How can a small helical protein cover a greasy surface that is interrupted by charged and polar groups? It has to fit the hydrophobic side chains closely while leaving the polar ones either a partner or access to water. That is the problem posed by a bacterial HTH tetR-type domain-containing protein, and we approach it with a two-helix minibinder of 67 residues.

Here is the target: MARNKHPEVTVDRILEVSKRLFLEKGYDNTTIQDIVHELDGLTKGAVYYHFRSKEEIMNALEDKMFFDNDPFEAIKKHTELTALEKIQLVIKQNKADEEQMELMKQSIPLLENPHVLARSLDTNRRILFPRWLELIEEGQKDGSIKVENAQPLAEFLVLLDFWFIPSLFPGGNEEFYQRYLFITELLDKMGLPIRDEEMEGYIKDSPLFSD

And here is the starting binder: GIQEAFDKQMKEFKTLLEIAQDAQKKLEKDPDDEKARSVFDTIITLLLALHSLFSFFVMMGYLFGGS

Folding the sequences together gives this model.
């Protein structure tokens, strides 16, 4: 009873300590007992009350890192928008710059490892697919997304991320623009008309494509 | 807001990527470094959780954010 007065604080403390130990020693080299030793005032039993295994702790840490910084969560507060308008807003509001693009490019060599690439597929299916599915189903209900079967579309959007990975599909800005044109037209025909005139004008005026 | 969520994620991503690069350098010097490999695998797991949302949105934001 007393240890559950602030359960979200207890869970956050477990995850913070676990993250630090996992990053310092590695997941495989960290035990539940290591985590308990670093937690002031918590017993092994209290940790097990929240998490049955180290794997559950790692899954919860992944979910928290994703949720705390999740653009899909940020758009939920826009209850006045349709699901389609929410998707368009995230795209138009996300102003990645040269530094952010460089960070993404620096991660590409990691994906050249087949095991890392396979893990990225599994991670996208576990984390990203439910978010897309929820949003597409919301759009079916509010009429803004006209697809008949939401699950295959959500699966397709998960796979679409990989089409923009240069180590898998080489290309520069012109190839990315052609992929953008192709996929936005395809999505439109499927009942997800993601592109609007504002997006068209913005891309056509971009210095990246005026060469 | 949406941009704030993205900025926080990219800051976290940058931090994790730096740790992964350091671990990778250690593995290049000593491929049998079990600690460096375990740290690298851990970082990749966390990076992939952050990266999986951002490939599409970062690319779209880069295309629309051209300045």
């Amino acid at each position: 009873m007393a240890r559950n007065k602030h359960p979200e604080v207890t869970v956050d403390r477990i995850l913070e300590v676990s993250k630090r130990l996992f990053l310092e020693k590695g997941y495989d080299n960290t035990t539940i007992q290591d985590i308990v030793h670093e937690l002031d005032g918590l017993t092994k039993g209290a940790v097990y009350y929240h998490f049955r295994s180290k794997e559950e702790i790692m899954n919860a840490l992944e979910d928290k890192m994703f949720f705390d910084n999740d653009p899909f969560e940020a758009i939920k507060k826009h209850t006045e928008l349709t699901a389609l308008e929410k998707i368009q807003l995230v795209i138009k509001q996300n102003k990645a710059d040269e530094e952010q693009m460089e960070l993404m490019k620096q991660s590409i060599p990691l994906l050249e490892n087949p095991h890392v690439l396979a893990r990225s597929l599994d991670t996208n299916r576990r984390i990203l697919f439910p978010r897309w599915l929820e949003l597409i189903e919301e759009g079916q209900k509010d009429g803004s997304i006209k697809v008949e079967n939401a699950q295959p579309l959500a699966e397709f959007l998960v796979l679409l991320d990989f089409w923009f990975i240069p180590s898998l599909f080489p290309g520069g800005n012109e190839e990315f623009y052609q992929r953008y044109l192709f996929i936005t037209e395809l999505l439109d025909k499927m009942g997800l008309p993601i592109r609007d005139e504002e997006m068209e004008g913005y891309i056509k005026d971009s210095p990246l494509f005026s060469d | 807001g949406i941009q704030e969520a993205f900025d926080k994620q990219m800051k976290e991503f940058k931090t994790l990527l730096e740790i992964a690069q350091d671990a990778q350098k250690k593995l290049e010097k000593d491929p049998d470094d079990e600690k460096a490999r375990s740290v690298f695998d851990t970082i990749i797991t966390l990076l992939l959780a952050l990266h999986s949302l951002f490939s599409f949105f970062v690319m779209m934001g880069y295309l629309f954010g051209g300045s």

All the structures and effects that follow are computed predictions, untested at the bench. We compare each mutant with the working design, the best binder up to that point.

## Mutant 1: positions 38, 41 and 44

S38Y/D41W/I44D, all in helix 2, is predicted to weaken binding. Originally, S38 and D41 hydrogen-bond to the target, and I44 rests against target L110, V116 and R119. A charge in that largely nonpolar patch could be costly, but the mutant cannot be placed reliably, so its contacts are unknown.

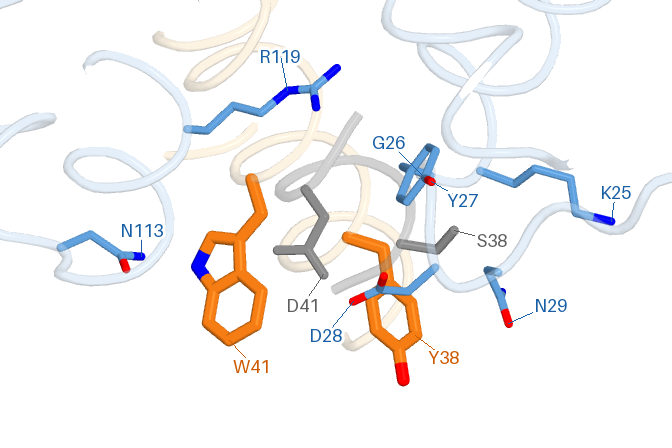
S38Y and D41W with target G26, D28 and R119, showing old side chains in gray, new ones in orange and target residues in blue. Each close-up shows one of several predicted models, with close polar atoms joined by dashes; the description keeps to bonds found in a majority of the models.

## Mutant 2: position 49

With A49G, computed binding goes up, and this becomes the working design. Alanine and glycine, midway along helix 2, both only graze target F66, T123 and I127, so local contacts explain little. Elsewhere, binder M10 and F13 reach target M104, suggesting that the helices settle differently.

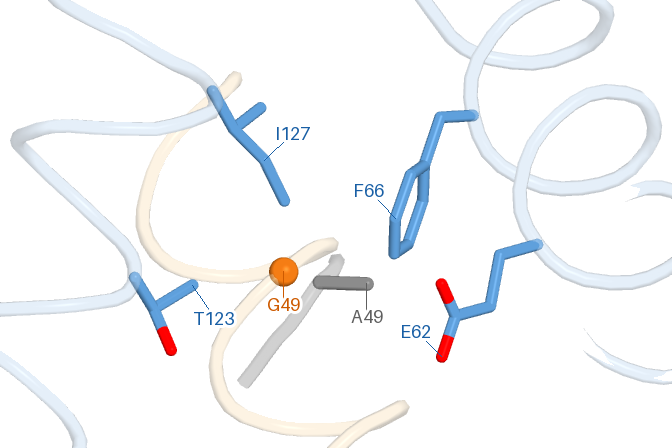
A49G with target E62, F66, T123 and I127.

## Mutant 3: position 43

I43A leaves computed binding about level, and we keep isoleucine. It leans on target L23, which alanine hardly reaches. Perhaps that contact matters little, or binder V39, which now meets the same leucine, compensates.

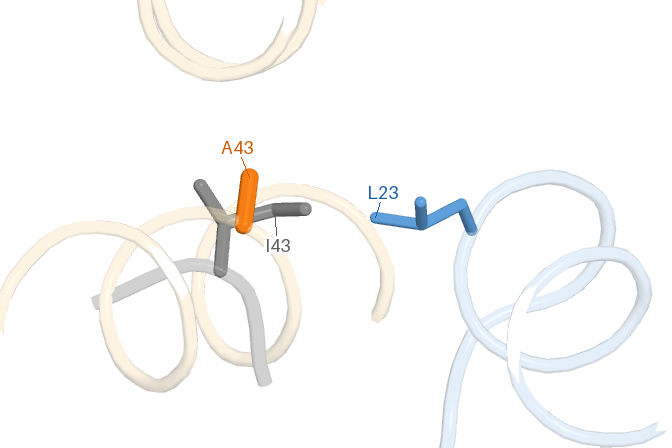
I43A beside target L23.

## Mutant 4: position 55

The modelled interaction gets weaker with S55D. Serine hydrogen-bonds to target D161, whereas aspartate sits against it without that bond. Two neighboring carboxylates probably repel, and serine stays.

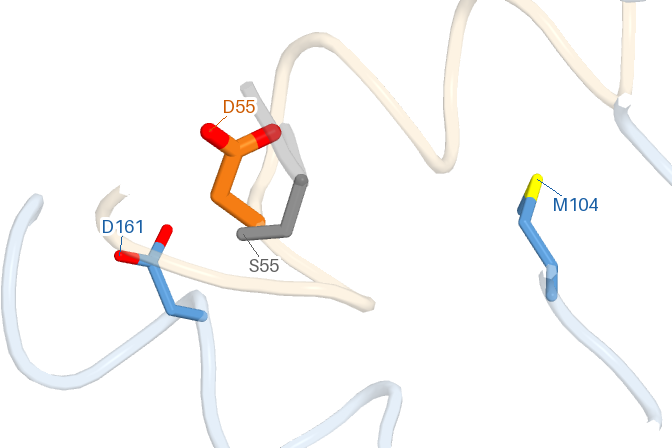
S55D with target M104 and D161.

## Mutant 5: positions 5, 35 and 67

A5L/K35V/S67N is predicted to strengthen binding, and all three edits carry forward. In helix 1, L5 turns a glancing contact into packing against target N69 and P71. V35 settles against target K25, removing a like charge nearby. At the binder's tail, where serine had no steady partner, N67 hydrogen-bonds to the backbone of target A96. Any of these could contribute.

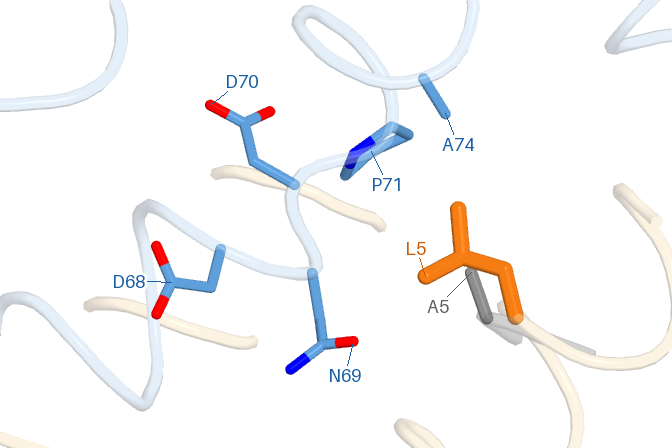
A5L with target N69, P71 and their neighbors.

## Mutant 6: positions 49, 53 and 64

Computed binding goes down with G49S/L53K/F64I. L53 lies against target F66, I127 and R131; lysine leaves the latter two and hydrogen-bonds to the target backbone, which may not repay burying its charge. S49 makes only light contact, while I64 keeps target M199 but loses I91, R195 and I203. We keep none of these edits.

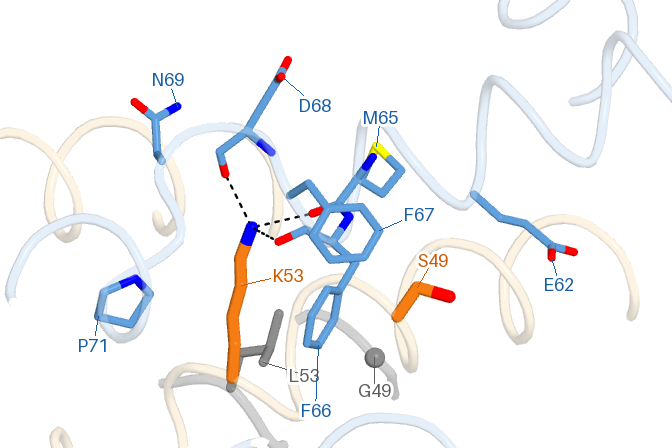
L53K and G49S with target E62, M65, F66 and D68.

## Mutant 7: position 51

H51W makes little difference to predicted binding. Either ring rests on target M104, so the larger one apparently finds nothing extra to hold. Histidine remains.

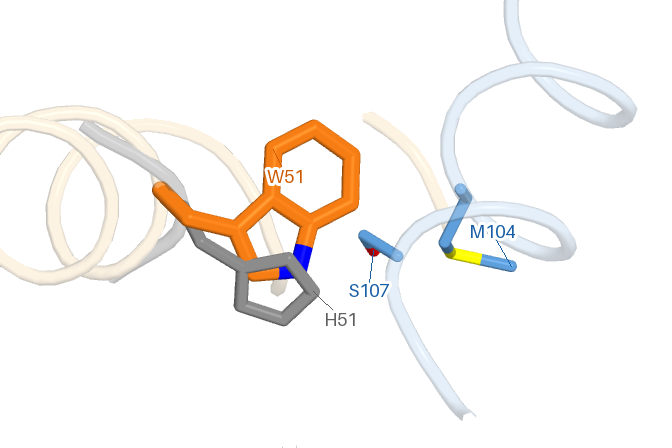
H51W with target M104 and S107.

## Mutant 8: positions 13, 46 and 64

For F13L/L46M/F64P, the modelled interaction gets weaker, so we set it aside. L13 keeps the same partners, and M46 trades target M65 for K19, F22 and L23. P64 gives up phenylalanine's packing and may disturb the end of helix 2, making it a plausible but unproven cause.

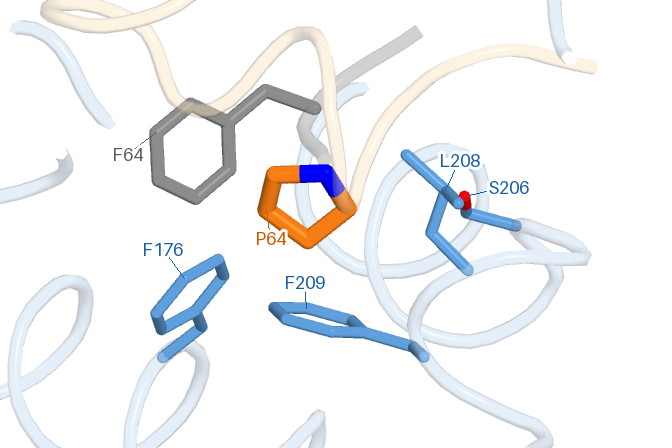
F64P with target F176, S206, L208 and F209, the old binder superimposed on the new pose.

## Mutant 9: positions 6, 9 and 64

With F6R/Q9I/F64N, computed binding holds roughly steady, and the working design stands. R6 exchanges packing for polar contacts, including a salt bridge to target D97. I9 still meets target N69, and N64 hydrogen-bonds to the backbone of target I91 and K92. The binder also shifts, so gains may be offsetting losses across the interface.

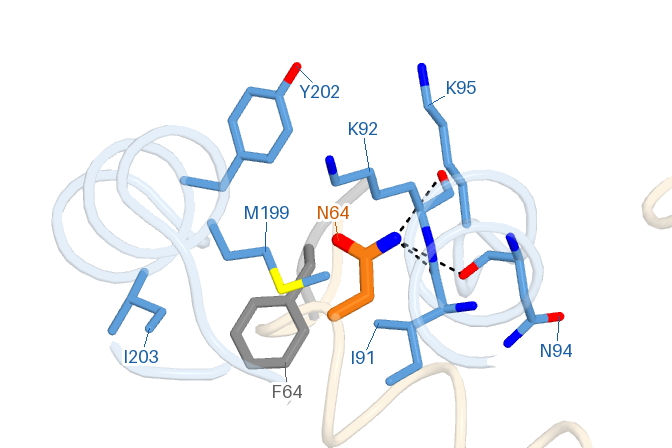
F64N with target I91, K92, M199 and I203.

## Mutant 10: position 48

L48N is predicted to weaken binding sharply. Leucine fits against target R119, S120 and T123. Asparagine gains a hydrogen bond to that serine but loses the arginine. The two side chains are similar in size, so the likely lesson is that nonpolar packing is worth more here than a new hydrogen bond.

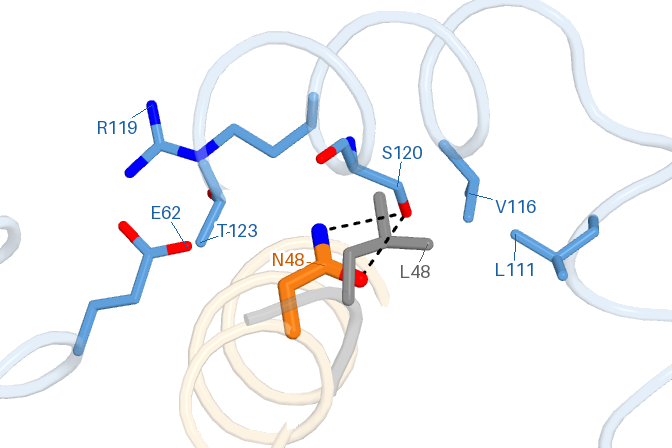
L48N with target R119, S120 and T123.

## Mutant 11: positions 3, 53 and 64

Q3V/L53A/F64A lowers computed binding. Valine cannot make glutamine's hydrogen bond to the backbone of target K95. A53 falls short of target I127 and R131, and A64 swaps a broad patch for target Y180 alone. All three side chains shrink, and we cannot apportion the cost.

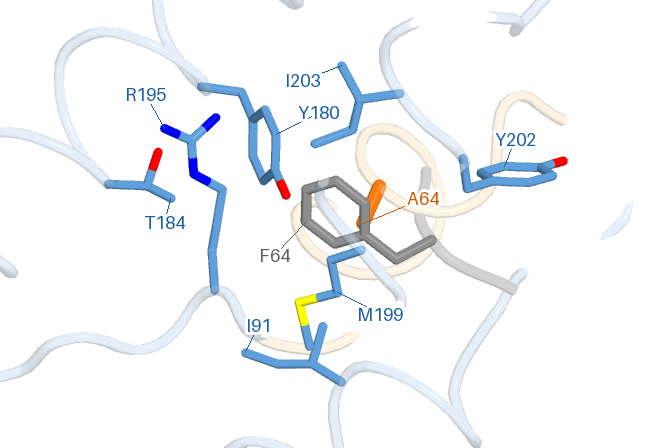
F64A with target I91, Y180, M199 and I203.

## Mutant 12: position 53

With L53M, the modelled interaction gets much weaker. Methionine keeps target I127 and R131 but exchanges F66 for D70 and P71. Being hydrophobic is evidently not enough: leucine's branched, less flexible shape probably fits this space better.

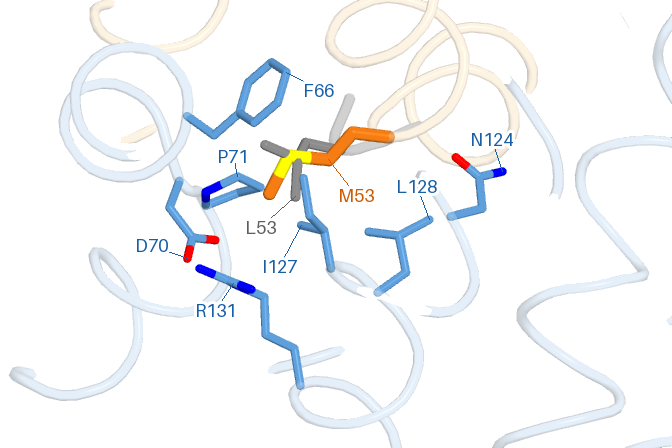
L53M with target F66, D70, P71, I127 and R131.

## Mutant 13: position 19

I19F, in helix 1, sends computed binding far down. Isoleucine sits against target L23, whereas phenylalanine only brushes it, and binder I43 loses that contact too. The ring may disrupt how the two helices meet this leucine together.

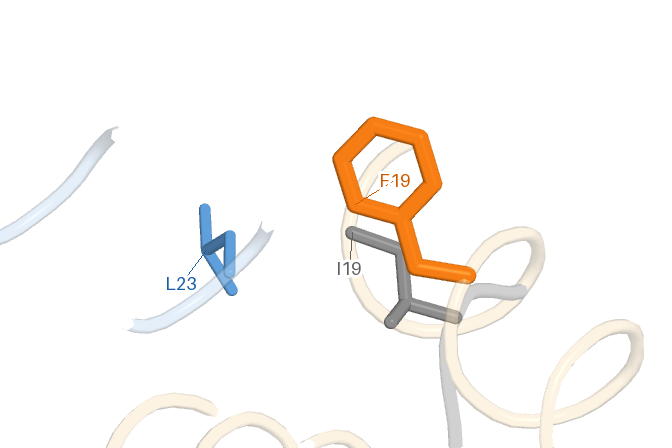
I19F beside target L23.

## Mutant 14: positions 52, 53 and 62

S52L/L53F/Y62K is predicted to weaken binding greatly. S52's hydrogen bond to target N124 disappears, and neither L52 nor F53 finds a lasting partner, perhaps because they are too bulky. K62 retains target M101 but loses tyrosine's hydrogen bond to E98. Mutant 5 remains the working design.

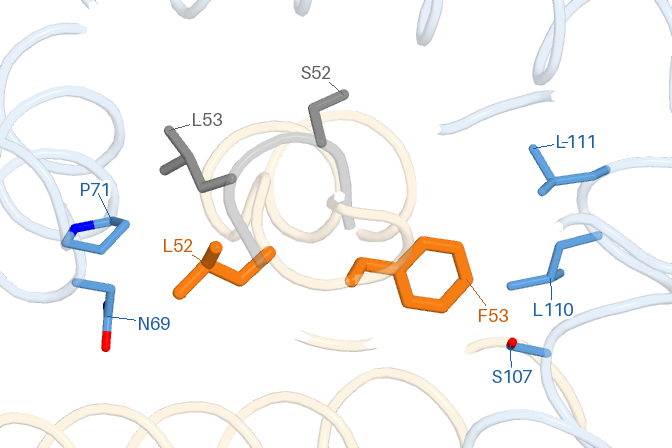
L53F and S52L with target N69, P71, S107 and L110, the old binder superimposed on the new pose.

## Mutant 15: position 49

With G49P, the modelled interaction gets stronger, and we carry it forward. Where glycine made scant contact, proline nestles among target F66, F67, T123 and I127. Proline usually strains a helix, but here its compact ring, perhaps helped by a local bend, seems to repay that cost.

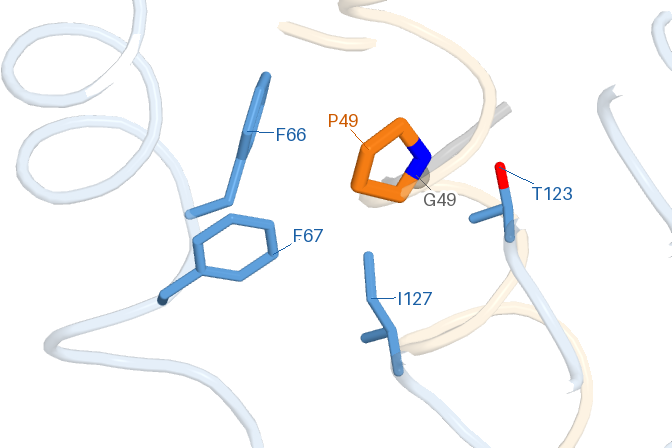
G49P with target F66, F67, T123 and I127.

## Mutant 16: positions 19, 48 and 53

Computed binding falls with I19K/L48A/L53S, so the working design is unchanged. K19 loses a faint contact with target L23, A48 retains only target T123, and S53 meets only target F66. The combined loss of nonpolar surface is the likely reason.

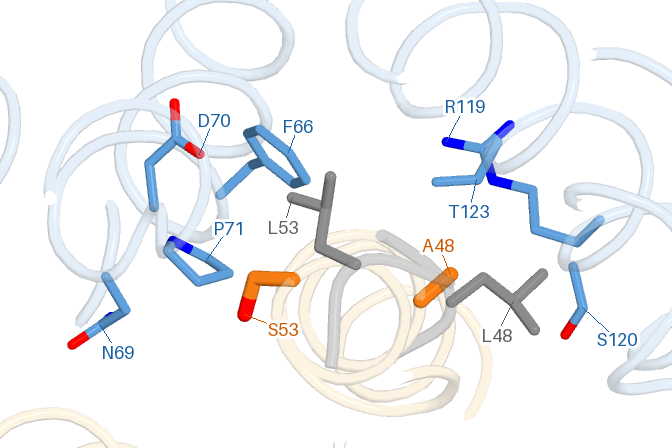
L53S and L48A with target F66, R119, S120 and T123.

## Mutant 17: position 49

P49I is predicted to weaken binding. Isoleucine keeps target F66 and I127, loses F67 and T123, and presses on charged E62. Since glycine also outranks alanine here, shape and backbone geometry may matter more than hydrophobic bulk.

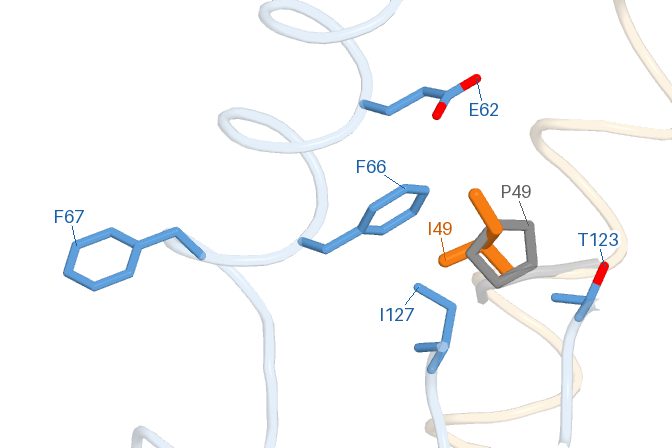
P49I with target E62, F66, F67, T123 and I127.

## What this target asks of a binder

The best design overall is mutant 15, which carries A5L/K35V/A49P/S67N relative to the start and is predicted to bind far more strongly, with a confidently modelled interface.

Here is its sequence: GIQELFDKQMKEFKTLLEIAQDAQKKLEKDPDDEVARSVFDTIITLLLPLHSLFSFFVMMGYLFGGN

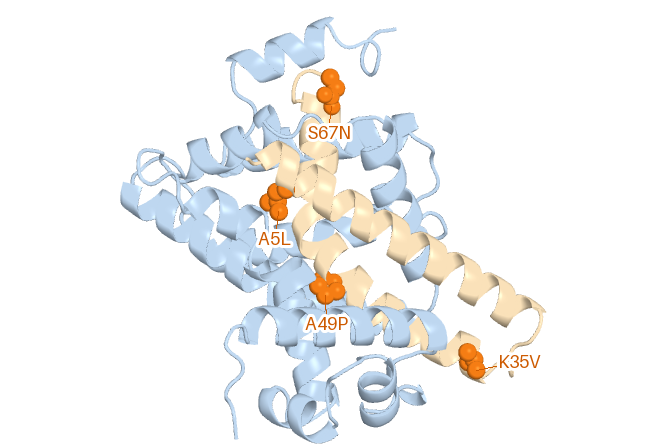
The final complex, with the target in pale blue, the binder in pale orange and side chains that differ from the start as orange spheres.

The predictions favor a closely fitted, nonpolar middle in helix 2: leucine at 48 against target R119 and T123, proline at 49 against target F66 and F67, and leucine at 53 against target I127 and R131. They also prefer isoleucine to phenylalanine at 19. Binder F56, F57 and F64 extend the hydrophobic surface, although none is tested alone, and asparagine at 64 is tolerated in one combination.

Around that core, the models favor serine over aspartate at 55 and, as a group, L5, V35 and N67, while S52 supplies a hydrogen bond to target N124. Binder positions 43 and 51 appear more forgiving. The changes to avoid, on these predictions, are an acid beside target D161, a polar side chain at 48, isoleucine in place of proline at 49, and replacing leucine at 53, even with something as similar as methionine.